Q: A tryptophan sits on a loop of this target, a thioredoxin family protein from Pseudomonadota. How does the starting nanobody meet it?

Target: MPSTRPRLRLFSRAWCHLCHDMLVALEALRDEPGQVAFEIEVLDVDTDPLLEQRYDELVPVLADACGNELCHYFLDAVKVREYLSAFR

Nanobody: QVQLVESGGGLVQPGGSLRLSCAASGFTIYNKFMTWVRQAPGKGPEWIATIIPIGITYYADSTKGRFTISRDNAKNTLYLQMTSLKPEDTALYYCARDRHLSYHVEALLYRGPGTQVTVSS

A model of the two together, with the target as the first chain:
């Protein structure tokens, strides 16, 4: 099932402690022994009116490369691991 | 027109209690990050408490256990219940719509004019 390295998108903004906490938790999950390699793309929603309109009060939002939400506000490690399992 | 109007301040003795209200108009508070801030005379503003859209609350160490942030979504009103008041709680208290959980006054989108709380014997 290996082909393309998964990319997770973290929709974020400045002055957002939950955003910082989610990124830290996501990086820790990536650093676990044996974890699937994946990329993290951090996107500042306030730089794009369409992103702001979509995500505003919901940030931080973690989504897959296709834009499907995995979780918001707090990292859901179970859902992220389930998603990553398709790339082992 | 966005507006926040605080009320409920006043003079209270040490050990007393007070409930502040913040009536919001021009937006609904139920899905916003709402924050109380205070500013004592001659001091910079101090973040006190935030309630986030899903109802989780966060408090500054200086007031933790004594102050409670809450909201009434039907009345579009934010509250700060204060107990065990001390002279160092004397300040102008104002509510604000926060951009997020910032713990910082620089992230506030807009605020009310405030209500004065004076704790003195």
């Amino acid at each position: 099932m290996p082909s393309t390295r998964p990319r997770l998108r973290l929709f974020s903004r400045a002055w957002c402690h939950l955003c910082h906490d989610m990124l830290v938790a996501l990086e820790a999950l990536r650093d676990e022994p044996g974890q699937v390699a994946f990329e993290i793309e951090v996107l500042d929603v306030d730089t794009d009116p369409l992103l702001e309109q979509r995500y505003d009060e919901l940030v931080p939002v973690l989504a897959d490369a296709c834009g499907n939400e995995l979780c918001h506000y707090f990292l859901d490690a179970v859902k992220v691991r389930e998603y990553l399992s398709a790339f082992r | 027109q966005v507006q926040l109007v605080e009320s409920g301040g006043g003079l209270v003795q040490p050990g007393g209690s007070l409930r502040l209200s913040c009536a919001a108009s021009g937006f609904t508070i139920y899905n916003k990050f709402m924050t109380w801030v205070r500013q004592a005379p001659g001091k910079g503003p101090e973040w006190i408490a935030t309630i986030i859209p899903i109802g989780i609350t966060y408090y500054a160490d200086s007031t933790k256990g004594r102050f409670t942030i809450s909201r009434d979504n039907a009345k579009n009103t934010l509250y700060l219940q204060m107990t065990s008041l001390k002279p160092e709680d004397t300040a102008l208290y104002y509510c604000a719509r926060d951009r997020h959980l910032s713990y910082h006054v620089e992230a506030l989108l807009y605020r009310g004019p405030g209500t004065q709380v004076t704790v003195s014997s």

A: Its CDR3 loop covers target Trp15, His17 and Leu18 and reaches acidic Glu57, while CDR1 and CDR2 together cover target Tyr73 and Phe74. Numbering is sequential along each chain, not an antibody scheme. All structures and effects here are computed predictions, untested by experiment.

Q: Binder His100 touches target Arg13, Cys16, Leu18 and Val59, hydrogen-bonding to the Val59 backbone. What does His100Gly do?

A: The design is predicted to bind more tightly and becomes the baseline for further changes. Glycine makes no steady contact, but binder Phe33, Arg97 and Arg99 gain contacts with target Leu18, Asp56 and Arg13, respectively. Removing the ring may let the loop settle.

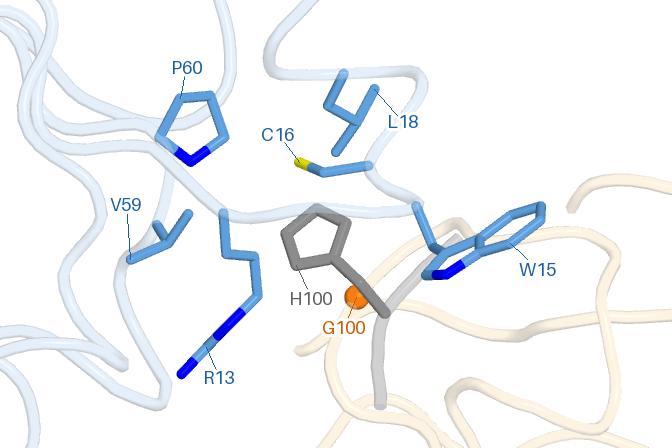
His100Gly near target Arg13, Cys16 and Val59, with old side chains gray, new ones orange and target residues blue. In every panel, a dashed line is a polar contact in that particular model; the text follows the consensus of the predictions, so the two can differ.

Q: What about Tyr30Ser + Ile56Thr + Asp98Ala? Only binder Ile56 has a steady partner, target Phe74.

A: Predicted binding is much weaker, so the baseline stays. No reliable pose emerges to show which change is responsible.

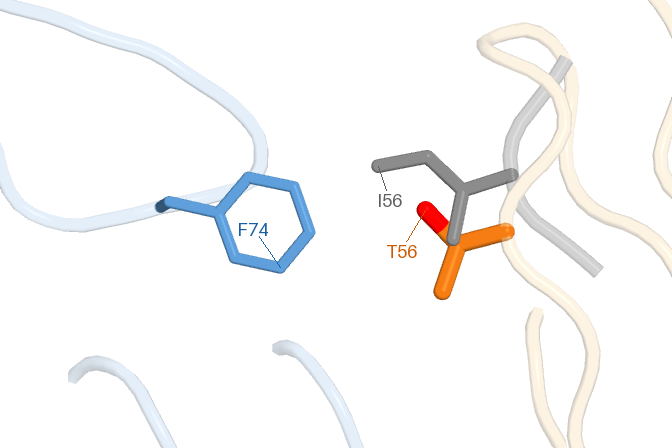
Ile56Thr beside target Phe74.

Q: Binder Gly100 and Leu109 make no lasting contact. How does Gly100Asn + Leu109Lys fare?

A: It is predicted to bind more tightly, and both changes carry forward. Asn100 touches target Cys16 and hydrogen-bonds to the Val59 backbone, while Lys109 forms a salt bridge with target Asp56. Either polar link could account for the gain.

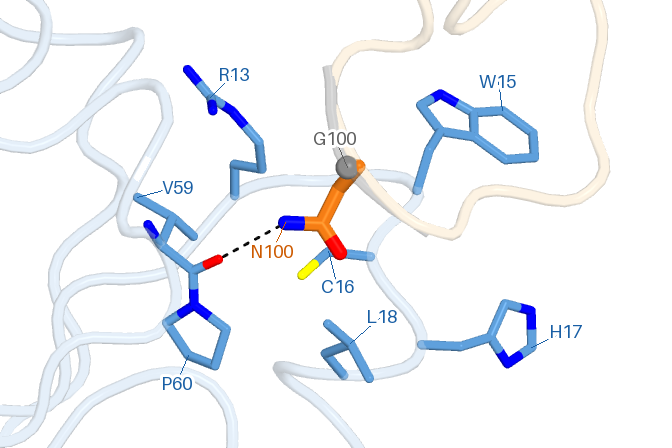
Gly100Asn near target Cys16 and Val59.

Q: And Lys32Tyr + His104Val + Lys109His? The old residues meet target Glu57, Trp15 and Asp56, respectively.

A: This design is expected to bind far more weakly and is dropped. Its placement is uncertain, though losing two positive charges beside acidic residues is a plausible cost.

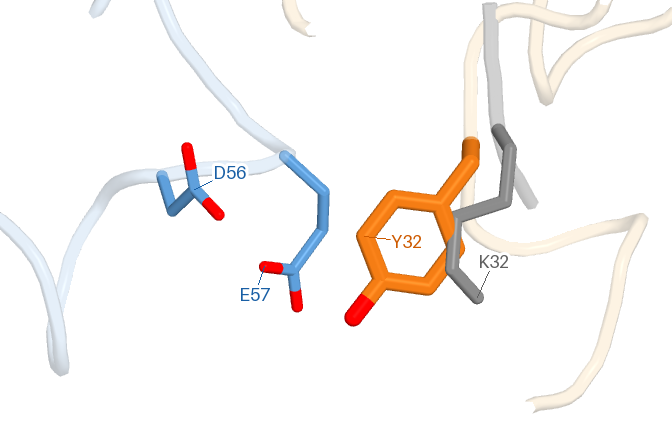
Lys32Tyr beside target Asp56 and Glu57.

Q: Binder Phe33, in CDR1, rests against target Leu18 and Tyr73. What happens with Phe33Gln?

A: Much weaker binding is predicted, so phenylalanine stays. The complex cannot be modelled with confidence, but a polar amide probably substitutes poorly for a ring against these hydrophobic side chains.

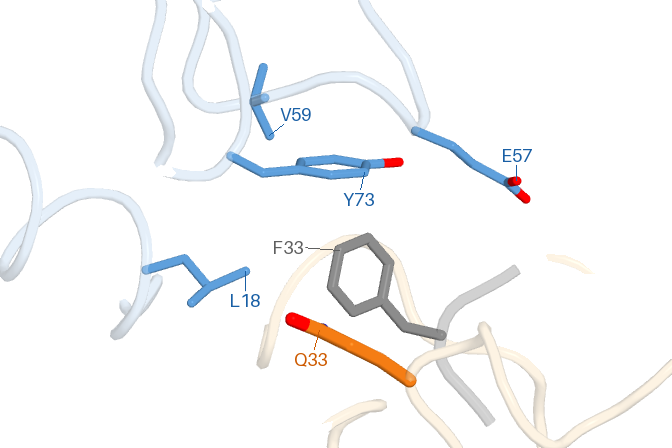
Phe33Gln near target Leu18 and Tyr73.

Q: What does Ile56Thr do alone, where CDR2 touches target Phe74?

A: The nanobody is predicted to bind more weakly, and isoleucine is retained. Threonine loses steady contact, presumably being too short and polar to cover the ring.

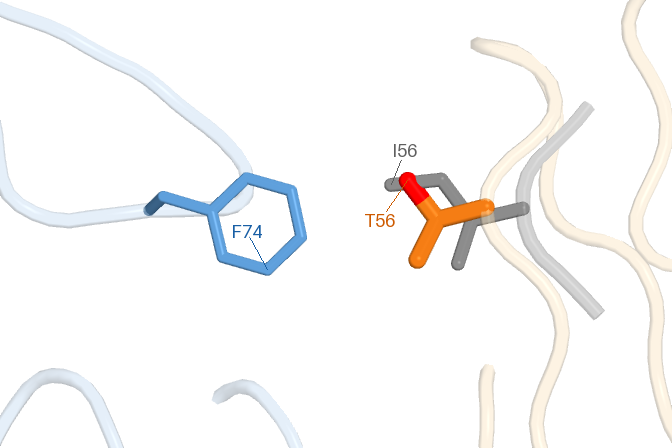
Ile56Thr next to target Phe74.

Q: Take Phe33Tyr + Asn100Gln + His104Ile. Phe33 meets target Leu18 and Tyr73, Asn100 target Cys16 and Val59, and His104 target Trp15.

A: Predicted binding falls far below the baseline's. Tyr33 trades its packing for a hydrogen bond to the target's Val59 backbone, while Gln100 bonds to the backbone of target Ala14. Ile104 still touches target Trp15. The lost hydrophobic packing may matter, but no change is isolated.

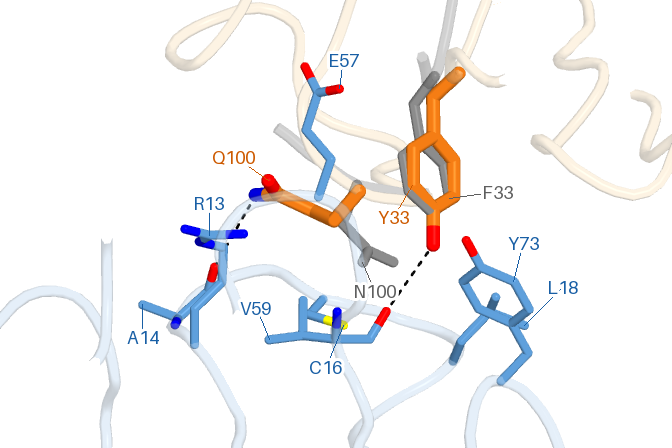
Asn100Gln and Phe33Tyr among target Ala14, Leu18, Val59 and Tyr73.

Q: With the same starting contacts at positions 100 and 104, what comes of Asn100His + His104Asp?

A: The pair is predicted to bind much more weakly and is discarded. His100 bonds to the backbone of target Trp15 instead of Val59, and Asp104 only grazes that tryptophan. Histidine may crowd the loop, and a carboxylate probably suits the indole ring poorly.

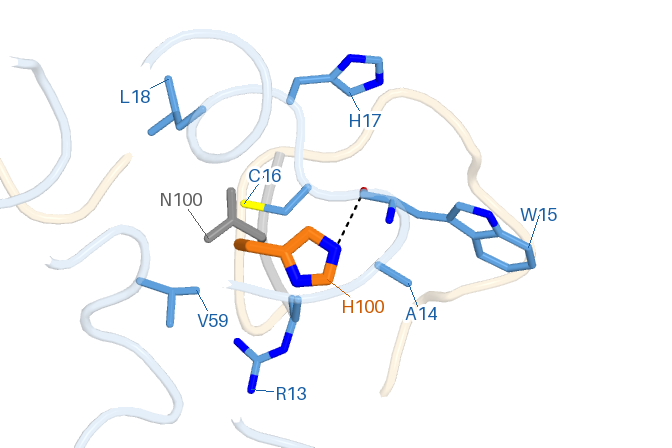
Asn100His near target Arg13, Trp15 and Cys16.

Q: How about Lys32Arg + Asp98Ala + Tyr103Thr? Lys32 touches target Glu57, Asp98 has no steady partner, and Tyr103 lies against target His17.

A: Tighter binding is predicted, and all three join the baseline. Arg32 forms a salt bridge with target Glu57, which Ala98 brushes, and Thr103 still meets target His17. Binder Asn100 swaps its hydrogen bond from target Val59 to Arg13, and binder Arg99 pairs with target Asp56. Better charge matching may explain the combined gain.

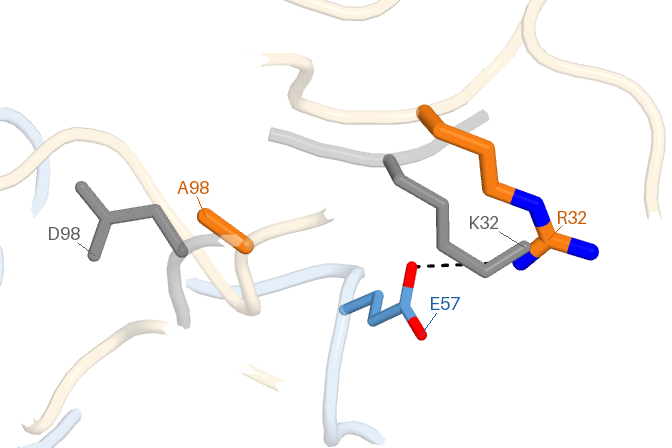
Lys32Arg and Asp98Ala beside target Glu57.

Q: Binder Pro53, in CDR2, leans on target Tyr73. What does Pro53Val do?

A: It is predicted to bind more weakly, so proline remains. Valine touches the same tyrosine, leaving the loss unexplained by contacts; proline's rigidity may help shape the loop.

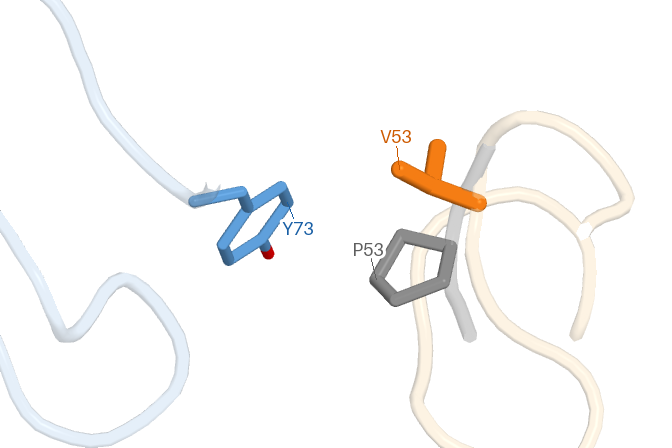
Pro53Val beside target Tyr73.

Q: Consider Ala98Gly + Thr103Tyr + Lys109Leu. Ala98 brushes target Glu57, Thr103 touches target His17, and Lys109 now bridges target Asp56 and Glu57.

A: Modelled binding is far weaker, and the baseline holds. Gly98 still grazes target Glu57 and Tyr103 adds a hydrogen bond to target His17, but Leu109 loses both salt bridges. That loss, perhaps with glycine's flexibility, seems to outweigh the new bond.

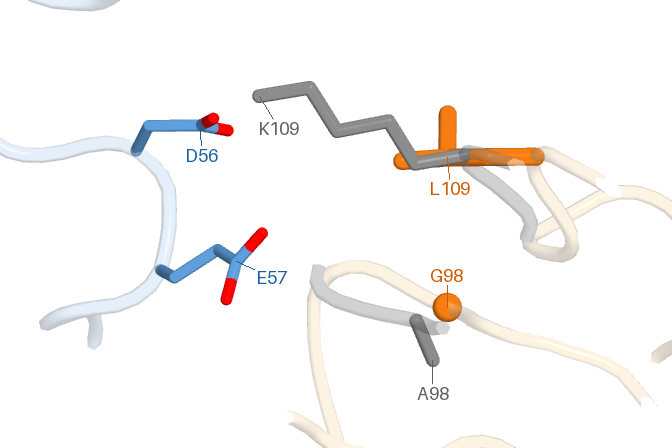
Lys109Leu and Ala98Gly near target Asp56 and Glu57.

Q: And Lys109Leu by itself, starting from those two salt bridges?

A: The design is predicted to bind more weakly, so lysine is kept. Leucine scarcely reaches target Glu57, and binder Asn100 loses hold of target Arg13. The charge appears useful, though its removal alone costs less than the triple change.

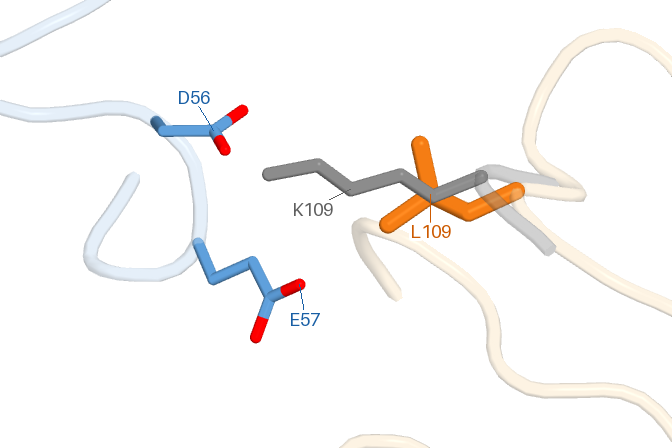
Lys109Leu beside target Asp56 and Glu57.

Q: In the baseline, binder Glu106 lies against target Trp15 and hydrogen-bonds to it. What follows from Glu106Val?

A: This one is predicted to bind more tightly and becomes the baseline. Valine keeps the packing without the hydrogen bond. A nonpolar neighbour may suit the indole better, sparing the cost of partly burying a charge.

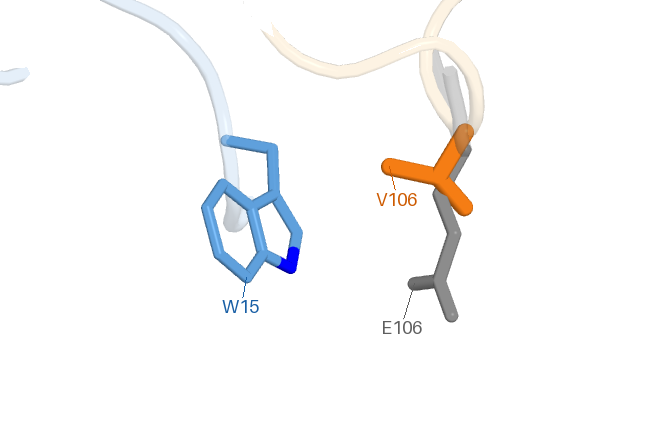
Glu106Val beside target Trp15.

Q: What about Phe33Met, where the binder's ring meets target Leu18 and Tyr73?

A: Predicted binding weakens sharply, and the change is dropped. Methionine keeps only target Tyr73, with which binder Ile54 loses contact. Hydrophobicity alone seems insufficient without the ring's shape.

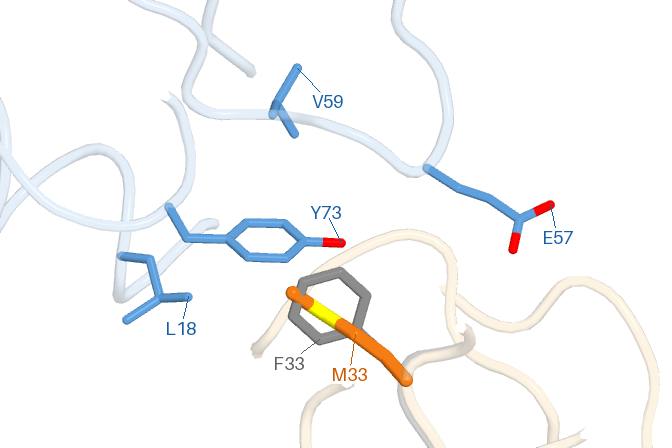
Phe33Met near target Leu18 and Tyr73.

Q: And Phe33His + Ser102Thr + His104Gln? Phe33 has those same partners, Ser102 hydrogen-bonds to the backbone of target Trp15, and His104 lies against that tryptophan.

A: The combination is expected to bind much more weakly, leaving the baseline unchanged. Thr102 and Gln104 preserve their contacts, but His33 misses target Leu18, and binder Val106 leaves target Trp15. Position 33 is a likely contributor, given its single changes.

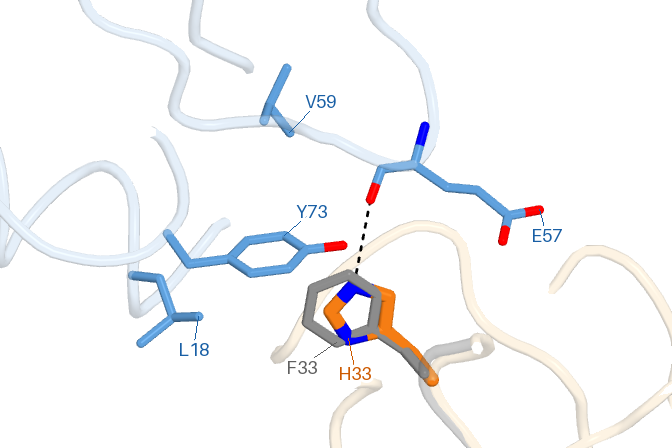
Phe33His near target Leu18 and Tyr73.

Q: What of Arg32Lys + Asn100His + Thr103Tyr? Arg32 pairs with target Glu57, Asn100 hydrogen-bonds to target Arg13 and the Trp15 backbone, and Thr103 now lacks a steady contact.

A: Far weaker binding is predicted, so none is kept. Tyr103 reaches target Trp15 and His17, but Lys32 loses the salt bridge and His100 the hydrogen bond to target Arg13. Those polar losses may outweigh the added packing.

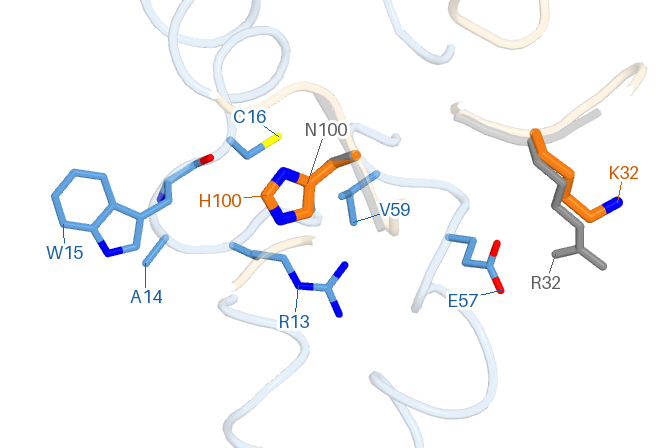
Asn100His and Arg32Lys near target Arg13, Trp15 and Glu57.

Q: Which design comes out best overall?

A: The one carrying Lys32Arg + Asp98Ala + His100Asn + Tyr103Thr + Glu106Val + Leu109Lys. It is predicted to bind much more tightly than the start, with a confidently modelled interface.

Its sequence: QVQLVESGGGLVQPGGSLRLSCAASGFTIYNRFMTWVRQAPGKGPEWIATIIPIGITYYADSTKGRFTISRDNAKNTLYLQMTSLKPEDTALYYCARARNLSTHVVALKYRGPGTQVTVSS

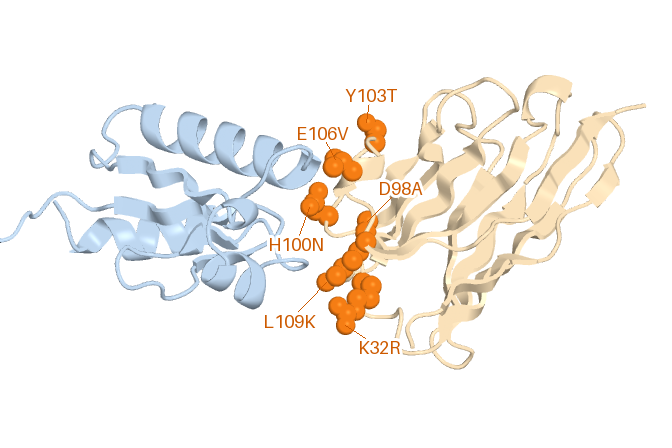
The final complex, with the target pale blue, the binder pale orange and side chains that differ from the start as orange spheres.

Q: What does this target want from a binder?

A: The predictions favor hydrophobic cover for target Leu18, Tyr73 and Phe74, supplied by binder Phe33, Pro53 and isoleucines 52, 54 and 56. Opposite target Asp56 and Glu57, they favor positive charge, from binder Arg32, Arg97, Arg99 and Lys109.

Along the target's tryptophan loop, a compact polar residue seems to suit binder position 100, while binder Leu101 and Ser102 hydrogen-bond to the target backbone. Binder His104 and nonpolar Val106 flank target Trp15, although position 104 never changes alone.

The predictions disfavor replacing binder Phe33, putting valine at 53 or threonine at 56, and removing the charge at 109. Less certainly, they argue against anything bulkier than asparagine at 100, even when it makes more contacts.